Antibody Fv replacements against a bacterial DUF503 domain-containing protein

Target, the DUF503 domain-containing protein: MVVGIARYELVLHAPQNLKEKRGIVRKILGRCRERFPISAAEVGCHDLWQRASIGVAVVVADEAEADSVFARIEEEIDRIGLAEVCDRETEFVHL

Starting Fv: VH: QVQLVQSGAEVKKPGASVKVSCKGSGYTLTNAYFHWVRQAPGQRLEWIGEIDTDDLVAKYNQKFKGRVTLTVDISASTAYMELSSLRSEDTAVYYCAREAAMRPEEIWGQGTLVTVSS VL: DVVMTQSPLSLPVTPGEPASISCRSSQSPRYKNGRNYVNWYLQKPGQSPQLLIYGTSYRASGVPDRFSGSGSGTDFTLKISRVEAEDVGVYYCMQRRRGSWTFGQGTKVEIK

Structure prediction before any mutation:
Amino acid sequence: MVVGIARYELVLHAPQNLKEKRGIVRKILGRCRERFPISAAEVGCHDLWQRASIGVAVVVADEAEADSVFARIEEEIDRIGLAEVCDRETEFVHL
Amino acid sequence: QVQLVQSGAEVKKPGASVKVSCKGSGYTLTNAYFHWVRQAPGQRLEWIGEIDTDDLVAKYNQKFKGRVTLTVDISASTAYMELSSLRSEDTAVYYCAREAAMRPEEIWGQGTLVTVSS
Amino acid sequence: DVVMTQSPLSLPVTPGEPASISCRSSQSPRYKNGRNYVNWYLQKPGQSPQLLIYGTSYRASGVPDRFSGSGSGTDFTLKISRVEAEDVGVYYCMQRRRGSWTFGQGTKVEIK
């Protein structure tokens, strides 16, 4: 059993204030939770308009399956078109 | 197991419209994108557009914008492509393809031949 | 607009020998996450396309391990380590970007 963990650094497209930023992040997190069997939350950059840090976790059989889910999540964020993934950090916990 | 079954071949005159259906078997066909792709005789595959089954928003290849409409009837597990103002160069086999959002699963229909001739 | 260019367009092969198909994108994928969303498809005679490789290098379910994909930047390759008679057909590369699909011209693989 593998728990895949990823942290994404996002650059957001043109929010004019923190309220607009939070709306963008909520849409991204909502879409990801709806489509993927993951836990997800905003985990950093809360006070920045143009940046957000989000974390995700998934339970899968092996690392390749976790990475495949992460690749799909990143593509989904790109499809939304409101943010860009500019950095990714991953870790895998084996049990 | 999910399969996509498309409507039968059609013969149309220039200026007409055609509506091709793509029916999935299984439960609800949500959490997916339905793509439409065509292949004229001897030509490459050409992407027409996609529709998101959750928000029902379609995106189109600019070449077809204004002539194509993609829709999904979730309760009937059926995707539709309607192409209007048909021309002879629209003669092709039209495929639907279901792209699952969560997994790298992609299922293609059998294709529908649309022939446009005087 | 992105253009995908395949080489060769025709590839006669002898069963048991390796084969290689190249695909070049006119523009690098603009994903800063380092990923390239390039797929490879086989369309056997009289059939619809079937997915072989996704995400540049991952084999789709049920695809034999003699198929492998690689590439980065603008250059992508499909390799068949040992061609079998059932591998004949037209091979397409495809790049995905924001949902849009762009196919190459196809490479017809046939037995010599």
């Amino acid at each position: 059993m593998v728990v895949g963990i990823a942290r994404y650094e996002l650059v957001l497209h043109a929010p004019q204030n923190l309220k607009e930023k939070r709306g963008i992040v909520r849409k991204i997190l909502g879409r990801c939770r709806e489509r993927f069997p993951i836990s997800a939350a905003e985990v950093g950059c809360h006070d920045l308009w143009q940046r957000a840090s989000i974390g995700v976790a998934v339970v899968v059989a092996d690392e390749a399956e976790a990475d495949s889910v992460f690749a799909r999540i990143e593509e989904e964020i790109d499809r939304i078109g409101l943010a860009e993934v500019c950095d990714r950090e991953t870790e895998f916990v084996h049990l | 197991q999910v399969q996509l079954v498309q409507s039968g071949a059609e013969v149309k005159k220039p200026g007409a419209s055609v509506k091709v259906s793509c029916k999935g078997s299984g439960y609800t066909l949500t959490n997916a994108y339905f793509h439409w792709v065509r292949q004229a005789p001897g030509q490459r595959l050409e992407w027409i557009g996609e529709i998101d089954t959750d928000d029902l928003v379609a995106k189109y290849n600019q070449k077809f914008k204004g002539r194509v409409t993609l829709t999904v009837d979730i309760s009937a597990s059926t995707a539709y492509m309607e192409l209007s103002s048909l021309r002879s160069e629209d003669t092709a086999v039209y495929y639907c393809a279901r792209e699952a959002a969560m997994r790298p699963e992609e299922i293609w229909g059998q294709g529908t031949l649309v022939t446009v001739s005087s | 607009d992105v253009v995908m260019t395949q080489s060769p367009l025709s590839l006669p092969v002898t069963p048991g020998e390796p084969a290689s198909i190249s695909c070049r994108s006119s523009q690098s994928p603009r994903y800063k996450n380092g990923r390239n969303y390039v797929n490879w498809y086989l369309q056997k005679p009289g059939q619809s396309p079937q997915l072989l490789i996704y995400g540049t290098s991952y084999r789709a379910s049920g695809v034999p391990d003699r198929f492998s994909g690689s590439g980065s930047g603008t250059d992508f390759t499909l390799k068949i380590s040992r061609v079998e008679a059932e591998d004949v057909g037209v091979y397409y590369c495809m790049q995905r970007r924001r949902g849009s699909w762009t196919f190459g011209q196809g490479t017809k693989v046939e037995i010599k």

The site was largely helical and highly charged. The heavy chain (HC) faced Arg31, Arg35, Arg72 and Arg79, while the light chain (LC) faced Asp67, Glu74, Glu75, Asp78 and Glu84. Binder residues carry HC or LC here, and unprefixed residues are the target's. Numbering is sequential along each chain, without an antibody scheme. All structures and binding effects described were computed, not measured.

Step 1. I'd call HC Ala101 to Phe, HC Met102 to Arg and HC Arg103 to Glu together a predicted winner for binding. HC Phe101 still lay against Arg35 and kept its backbone hydrogen bond to Arg72. HC Arg102 gave up contact with Pro37 but hydrogen-bonded to the Glu34 backbone and, through its own backbone, to Arg72. HC Glu103 may have eased repulsion near Arg72, though no single contribution was isolated. All three entered the working design.

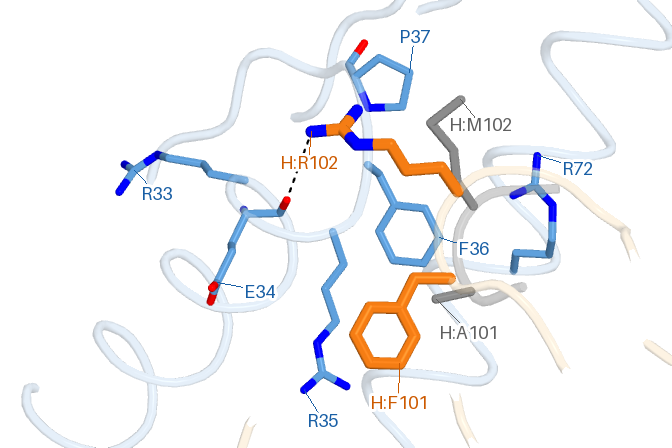
HC Met102 to Arg and HC Ala101 to Phe near Glu34, Arg35, Phe36 and Arg72, with old side chains gray, new ones orange and target residues blue. In every panel, a dashed line is a polar contact in that particular model; the description keeps to bonds found in a majority of the models.

Step 2. With LC Tyr37 to Phe, predicted binding came out stronger than for the working design. The tyrosine had hydrogen-bonded to the target backbone and rested on Ala71 and Glu75. Without its hydroxyl, the ring lay along Glu74, Glu75 and Asp78, perhaps fitting the helix better. The replacement was kept.

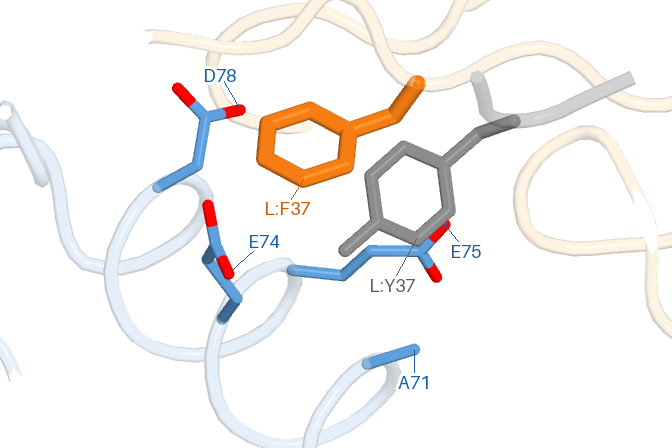
LC Tyr37 to Phe beside Ala71, Glu74, Glu75 and Asp78.

Step 3. Under HC Asp52 to Gln, LC Arg98 to Asn and LC Gly99 to Tyr, modelled binding was impaired. A salt bridge to Arg35 became a hydrogen bond, LC Asn98 lacked the arginine's bond to His13, and LC Tyr99 only grazed Arg79. HC Glu50 and HC Lys59 also lost their bonds to Arg79. Any of these could have contributed, and the set was dropped.

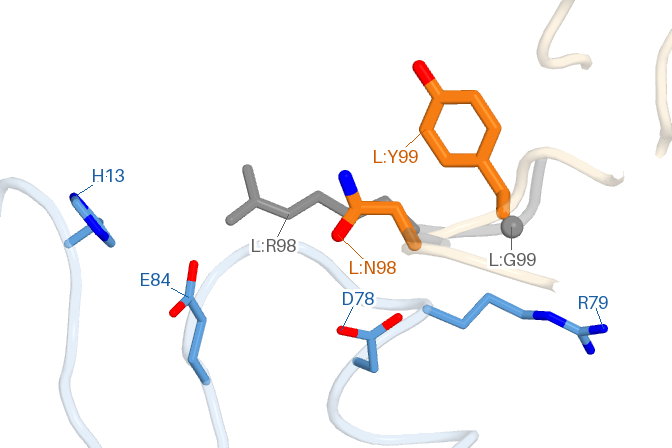
LC Arg98 to Asn and LC Gly99 to Tyr near His13, Asp78 and Arg79.

Step 4. Introduced together, HC Tyr33 to Asp and HC Glu103 to Arg compromised the predicted affinity. HC Asp33 formed salt bridges with Arg35 and Arg79, but the tyrosine's hydrogen bond to Glu76 and packing against Arg79 disappeared. Charge pairing may not have compensated for the ring, or HC Arg103 may have been unfavorable near Arg72. Neither was kept.

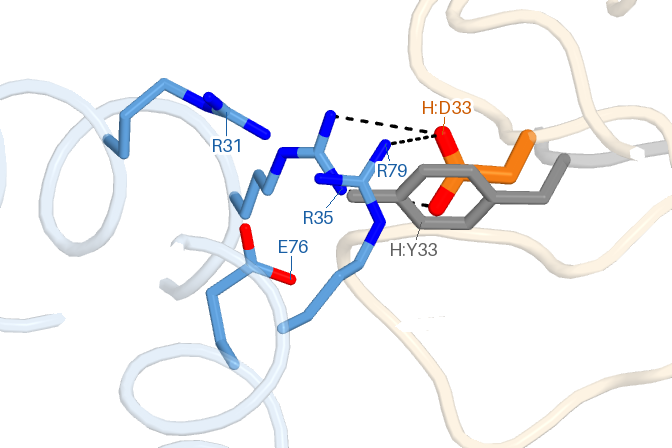
HC Tyr33 to Asp among Arg31, Arg35, Glu76 and Arg79.

Step 5. I'd call LC Tyr58 to His neutral for predicted binding. Histidine stayed against Asp67 and Ser68 but lost the Ala71 contact and the hydrogen bond to the Asp67 backbone, suggesting that neither was essential. Tyrosine stayed.

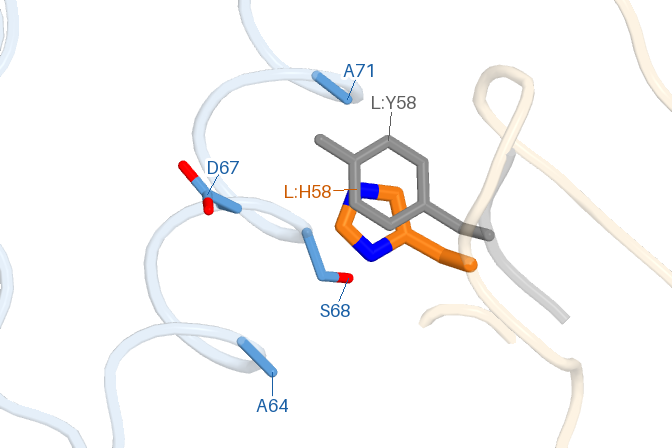
LC Tyr58 to His beside Asp67, Ser68 and Ala71.

Step 6. With HC Tyr33 to Asn and HC Asp52 to Phe, computed binding came out far weaker than for the working design. HC Asn33 made no lasting contact where tyrosine had engaged Arg35, Glu76 and Arg79, and HC Phe52 exchanged a salt bridge to Arg35 for packing. Losing both partners of the arginine cluster probably explained the size of the drop. The pair was discarded.

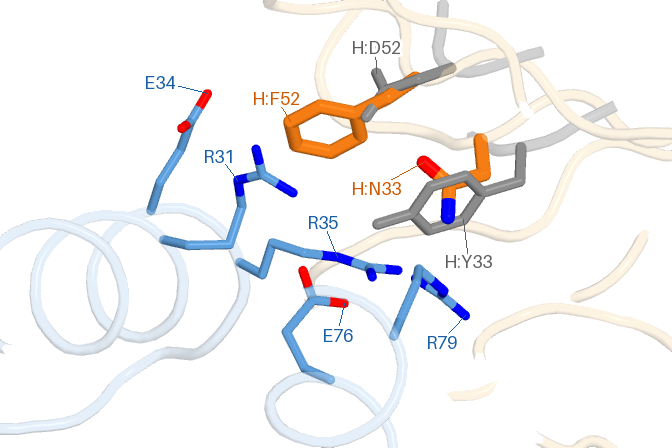
HC Tyr33 to Asn and HC Asp52 to Phe near Arg35, Glu76 and Arg79.

Step 7. Under HC Glu50 to Leu and LC Arg35 to His, predicted binding was impaired. Leucine could not keep the salt bridge to Arg79. Histidine replaced a like-charge approach to Arg88 with a hydrogen bond, but lost the salt bridge to Glu74. The two missing charge pairs plausibly outweighed that relief, and neither replacement was retained.

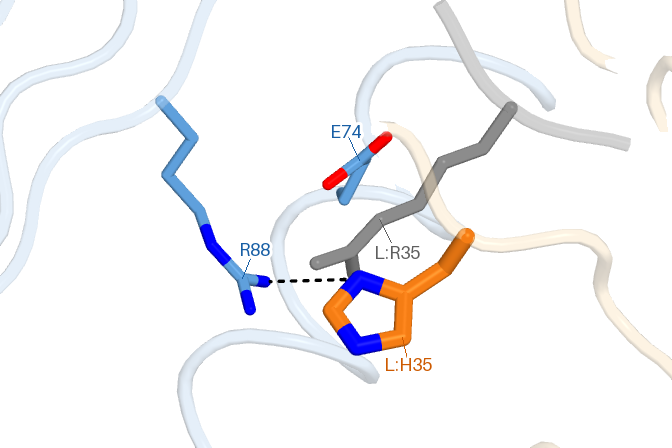
LC Arg35 to His with Glu74 and Arg88.

Step 8. Introduced alone, LC Tyr58 to Asn conserved the expected affinity. Asparagine only brushed Ala71 and gave up the contacts with Asp67 and Ser68, again pointing to a tolerant position. The working design was unchanged.

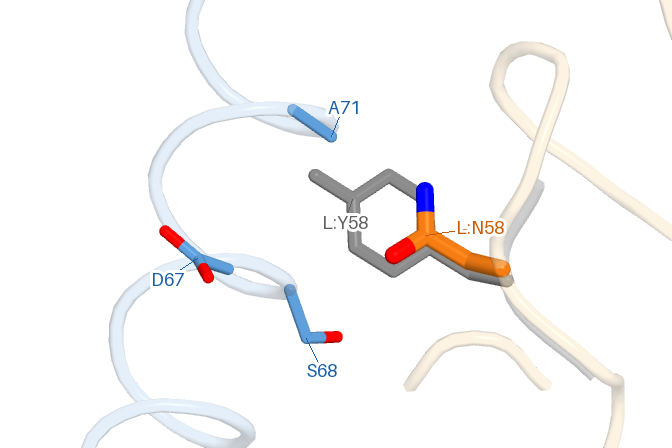
LC Tyr58 to Asn beside Asp67, Ser68 and Ala71.

Step 9. I'd call HC Asp54 to Trp neutral for modelled binding. Aspartate had paired with Arg35 while sitting near the like-charged Glu34, whereas tryptophan leaned on Arg31 and Glu34. HC Asp52 also lost its salt bridge to Arg35. Added packing and reduced repulsion may have balanced the losses. Tryptophan was not adopted.

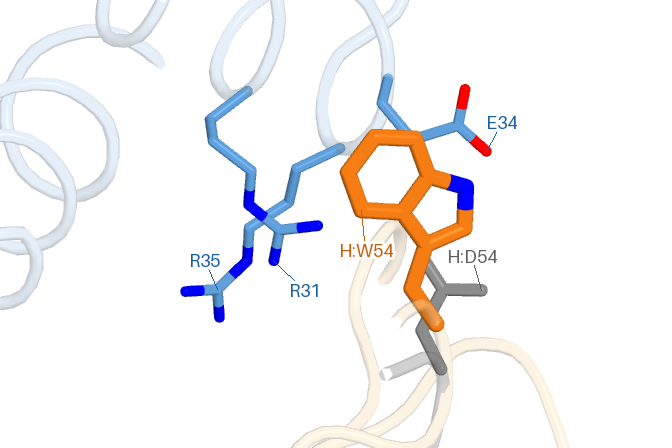
HC Asp54 to Trp near Arg31, Glu34 and Arg35.

Step 10. With HC Asp54 to Lys, HC Glu103 to Gln and LC Tyr31 to Val, predicted binding came out about equal to the working design's. HC Lys54 touched Glu34 instead of pairing with Arg35, and HC Gln103 remained at the fringe of Arg72. LC Val31 still covered Val11, Glu84 and Cys86, hinting that a smaller nonpolar side chain could serve there. None was carried forward.

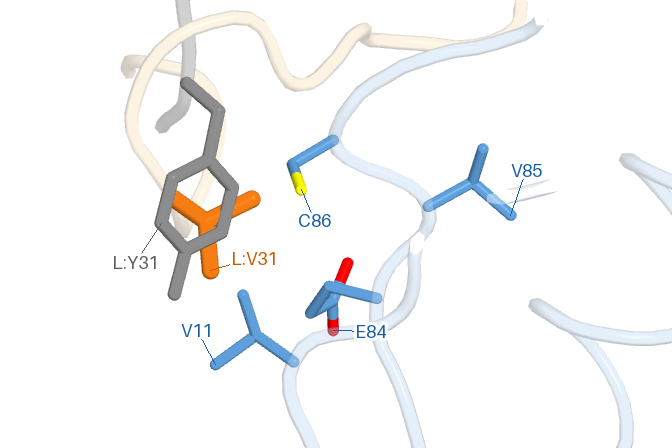
LC Tyr31 to Val beside Val11, Glu84 and Cys86.

Step 11. Under HC Asp54 to Asn, LC Ser57 to Pro and LC Arg96 to Val, computed binding was preserved. HC Asn54 shed both the attraction to Arg35 and the repulsion from Glu34. LC Val96 removed a positive charge near Arg79, and neither residue at LC 57 held the target. The effects may have been small or offsetting, and the set was left out.

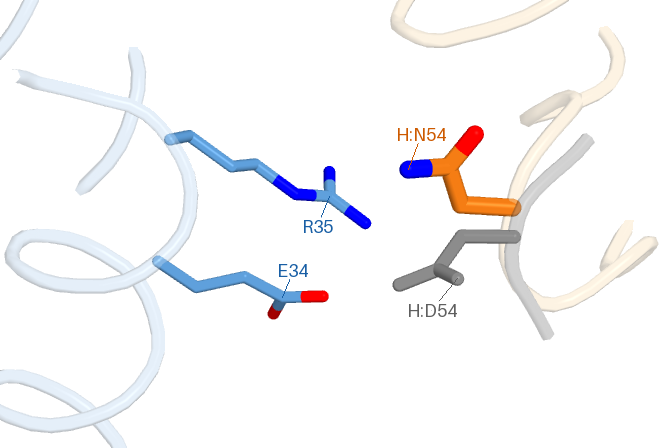
HC Asp54 to Asn with Glu34 and Arg35.

Step 12. Introduced together, HC Asp52 to Asn and LC Tyr58 to Phe improved the predicted affinity. LC Phe58 lost the hydrogen bond to the Asp67 backbone but stayed against Asp67, Ser68 and Ala71. The arginines changed partners: Arg35 left HC Asp52 and HC Asp54 for HC Glu99, while HC Tyr33 bonded to Arg31 instead of Arg35. Either this rearrangement or the less polar ring could have helped. Both replacements joined the working design.

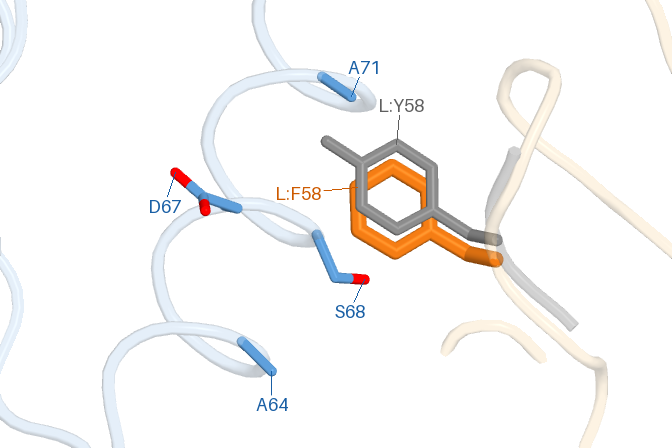
LC Tyr58 to Phe beside Ala64, Asp67, Ser68 and Ala71.

Step 13. I'd call LC Gly55 to Ser a predicted loser for binding. Serine hydrogen-bonded to Glu75, which glycine had scarcely reached, but contacts elsewhere lapsed, including LC Tyr54 with Ser68 and HC Arg102 with the Arg35 backbone. Even a small side chain may have disturbed the fit, and glycine stayed.

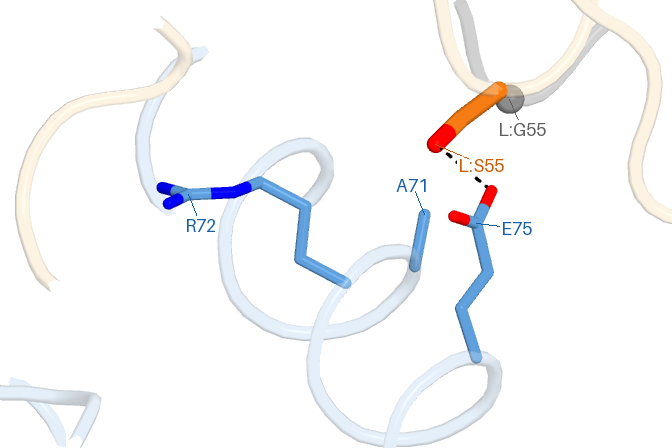
LC Gly55 to Ser near Ala71, Arg72 and Glu75.

Step 14. With LC Phe37 to Tyr, modelled binding came out weaker than for the working design. The restored tyrosine bonded to Glu74 and touched Ala71 instead of Asp78, while LC Tyr31 came away from Val11 and Glu84. As in step 2, the hydroxyl seemed to cost more in fit than its bond returned. Phenylalanine remained.

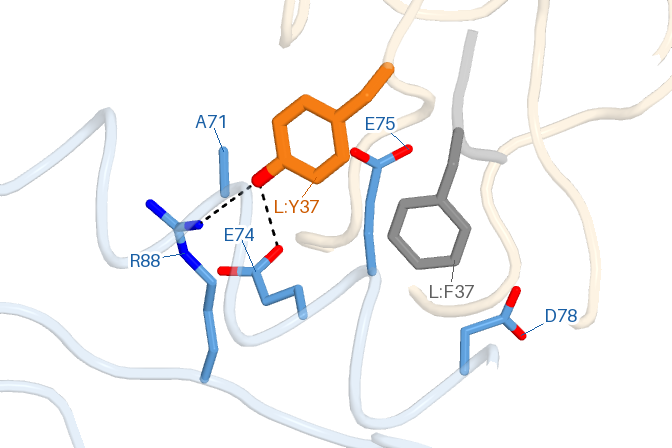
LC Phe37 to Tyr beside Ala71, Glu74, Glu75 and Asp78.

Step 15. Under LC Tyr31 to His, expected binding was impaired. Histidine stayed on Glu84 and Cys86 and added a hydrogen bond to Glu84, but no longer reached Val11. Since valine had kept that contact in step 10, nonpolar coverage of Val11 probably mattered. Histidine was rejected.

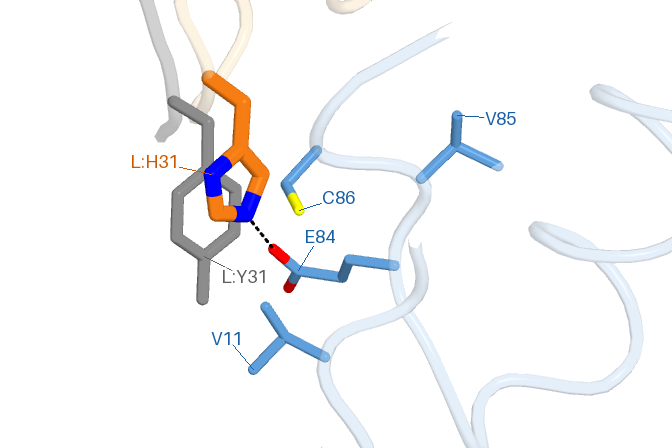
LC Tyr31 to His near Val11, Glu84 and Cys86.

Step 16. Introduced together, HC Tyr33 to Asp and HC Phe101 to Val severely compromised the predicted affinity. The Fv shifted on the target. HC Asp33 paired with Arg31 and Arg79 but lost Glu76, while HC Val101 touched Arg31 and lacked the former backbone bonds to Arg35 and Arg72. HC Glu50 also lost its salt bridge to Arg79. One or both rings may have helped seat the heavy chain, and both stayed.

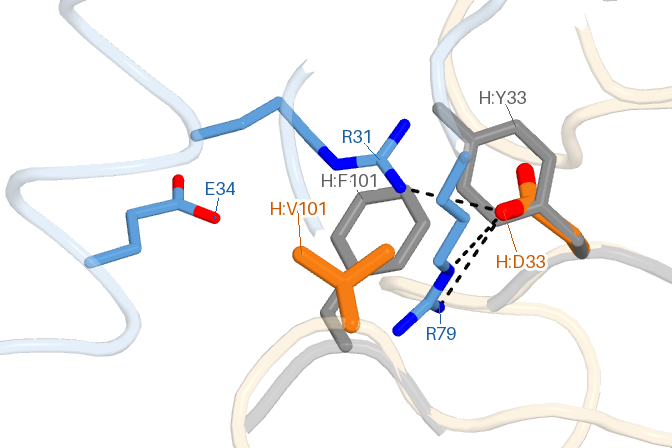
HC Phe101 to Val and HC Tyr33 to Asp near Arg31, Glu34 and Arg79, with the old binder overlaid on the new pose.

Step 17. I'd call HC Glu99 to Gln, LC Tyr31 to Phe and LC Gly34 to Trp jointly a loser for computed binding. HC Gln99 lost the salt bridges to Arg35 and Arg79. LC Phe31 kept the tyrosine's contacts, and LC Trp34 added packing against Glu84. The missing charge was a plausible cause, though it was not tested alone. The set was dropped.

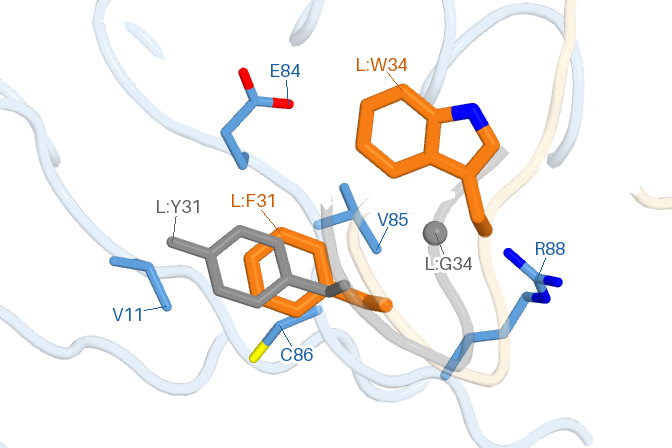
LC Tyr31 to Phe and LC Gly34 to Trp near Val11, Glu84, Cys86 and Arg88.

Step 18. With HC Asp54 to Asn, predicted binding came out about equal to the working design's. A like-charge approach to Glu34 became a hydrogen bond, while LC Phe58 lost touch with Ala71. This agreed with the apparent tolerance of HC 54 in earlier steps, and aspartate stayed.

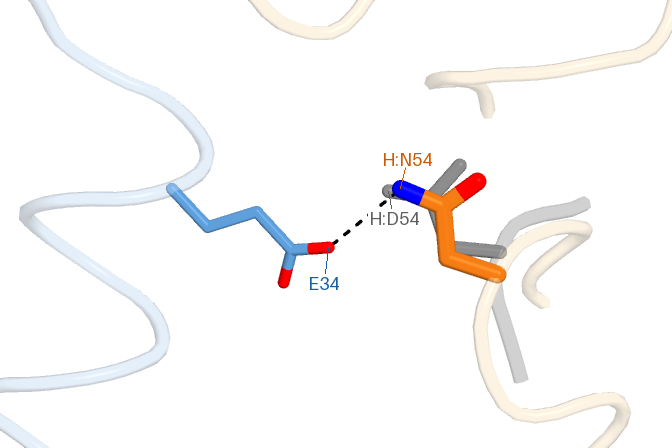
HC Asp54 to Asn beside Glu34.

The best design was the one reached in step 12, with a confidently modelled interface and far better predicted binding than the start. It carried HC Asp52 to Asn, HC Ala101 to Phe, HC Met102 to Arg, HC Arg103 to Glu, LC Tyr37 to Phe and LC Tyr58 to Phe.

Final Fv: VH: QVQLVQSGAEVKKPGASVKVSCKGSGYTLTNAYFHWVRQAPGQRLEWIGEINTDDLVAKYNQKFKGRVTLTVDISASTAYMELSSLRSEDTAVYYCAREAFREPEEIWGQGTLVTVSS VL: DVVMTQSPLSLPVTPGEPASISCRSSQSPRYKNGRNFVNWYLQKPGQSPQLLIYGTSFRASGVPDRFSGSGSGTDFTLKISRVEAEDVGVYYCMQRRRGSWTFGQGTKVEIK

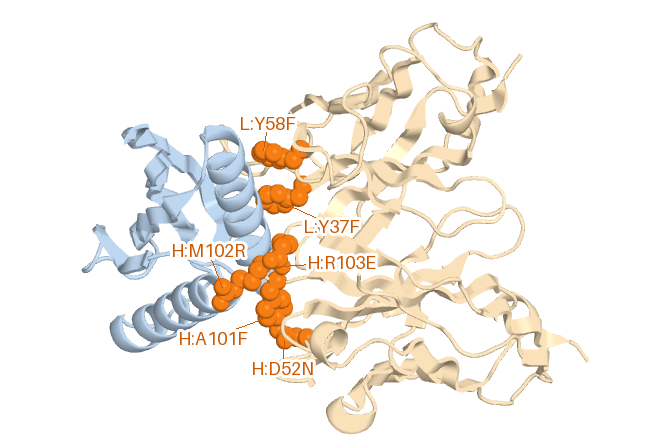
The whole final complex, with the target pale blue, the binder pale orange and side chains that differ from the start as orange spheres.

Against the target's arginines, the predictions favored an aromatic HC Tyr33 supported by two acids, HC Glu50 for Arg79 and HC Glu99 for Arg35 and Arg79. They also favored HC Phe101, HC Arg102 and HC Glu103, a stretch whose backbone bonded to Arg35 and Arg72. These preferences rested on combined replacements, as did the benefit of HC Asn52 with LC Phe58. Every combination that shrank HC Tyr33 or neutralized either acid fared worse.

On the light chain, the predictions most clearly favored LC Phe37 on the acidic helix, glycine at LC 55, and a side chain at LC 31 with nonpolar surface reaching Val11. LC Arg35, paired with Glu74, may also have helped, while HC 54 and LC 58 accepted varied side chains. The predictions argued against adding a hydrogen bond at the expense of packing: LC Tyr37, LC Ser55 and LC His31 each made one, and each weakened modelled binding.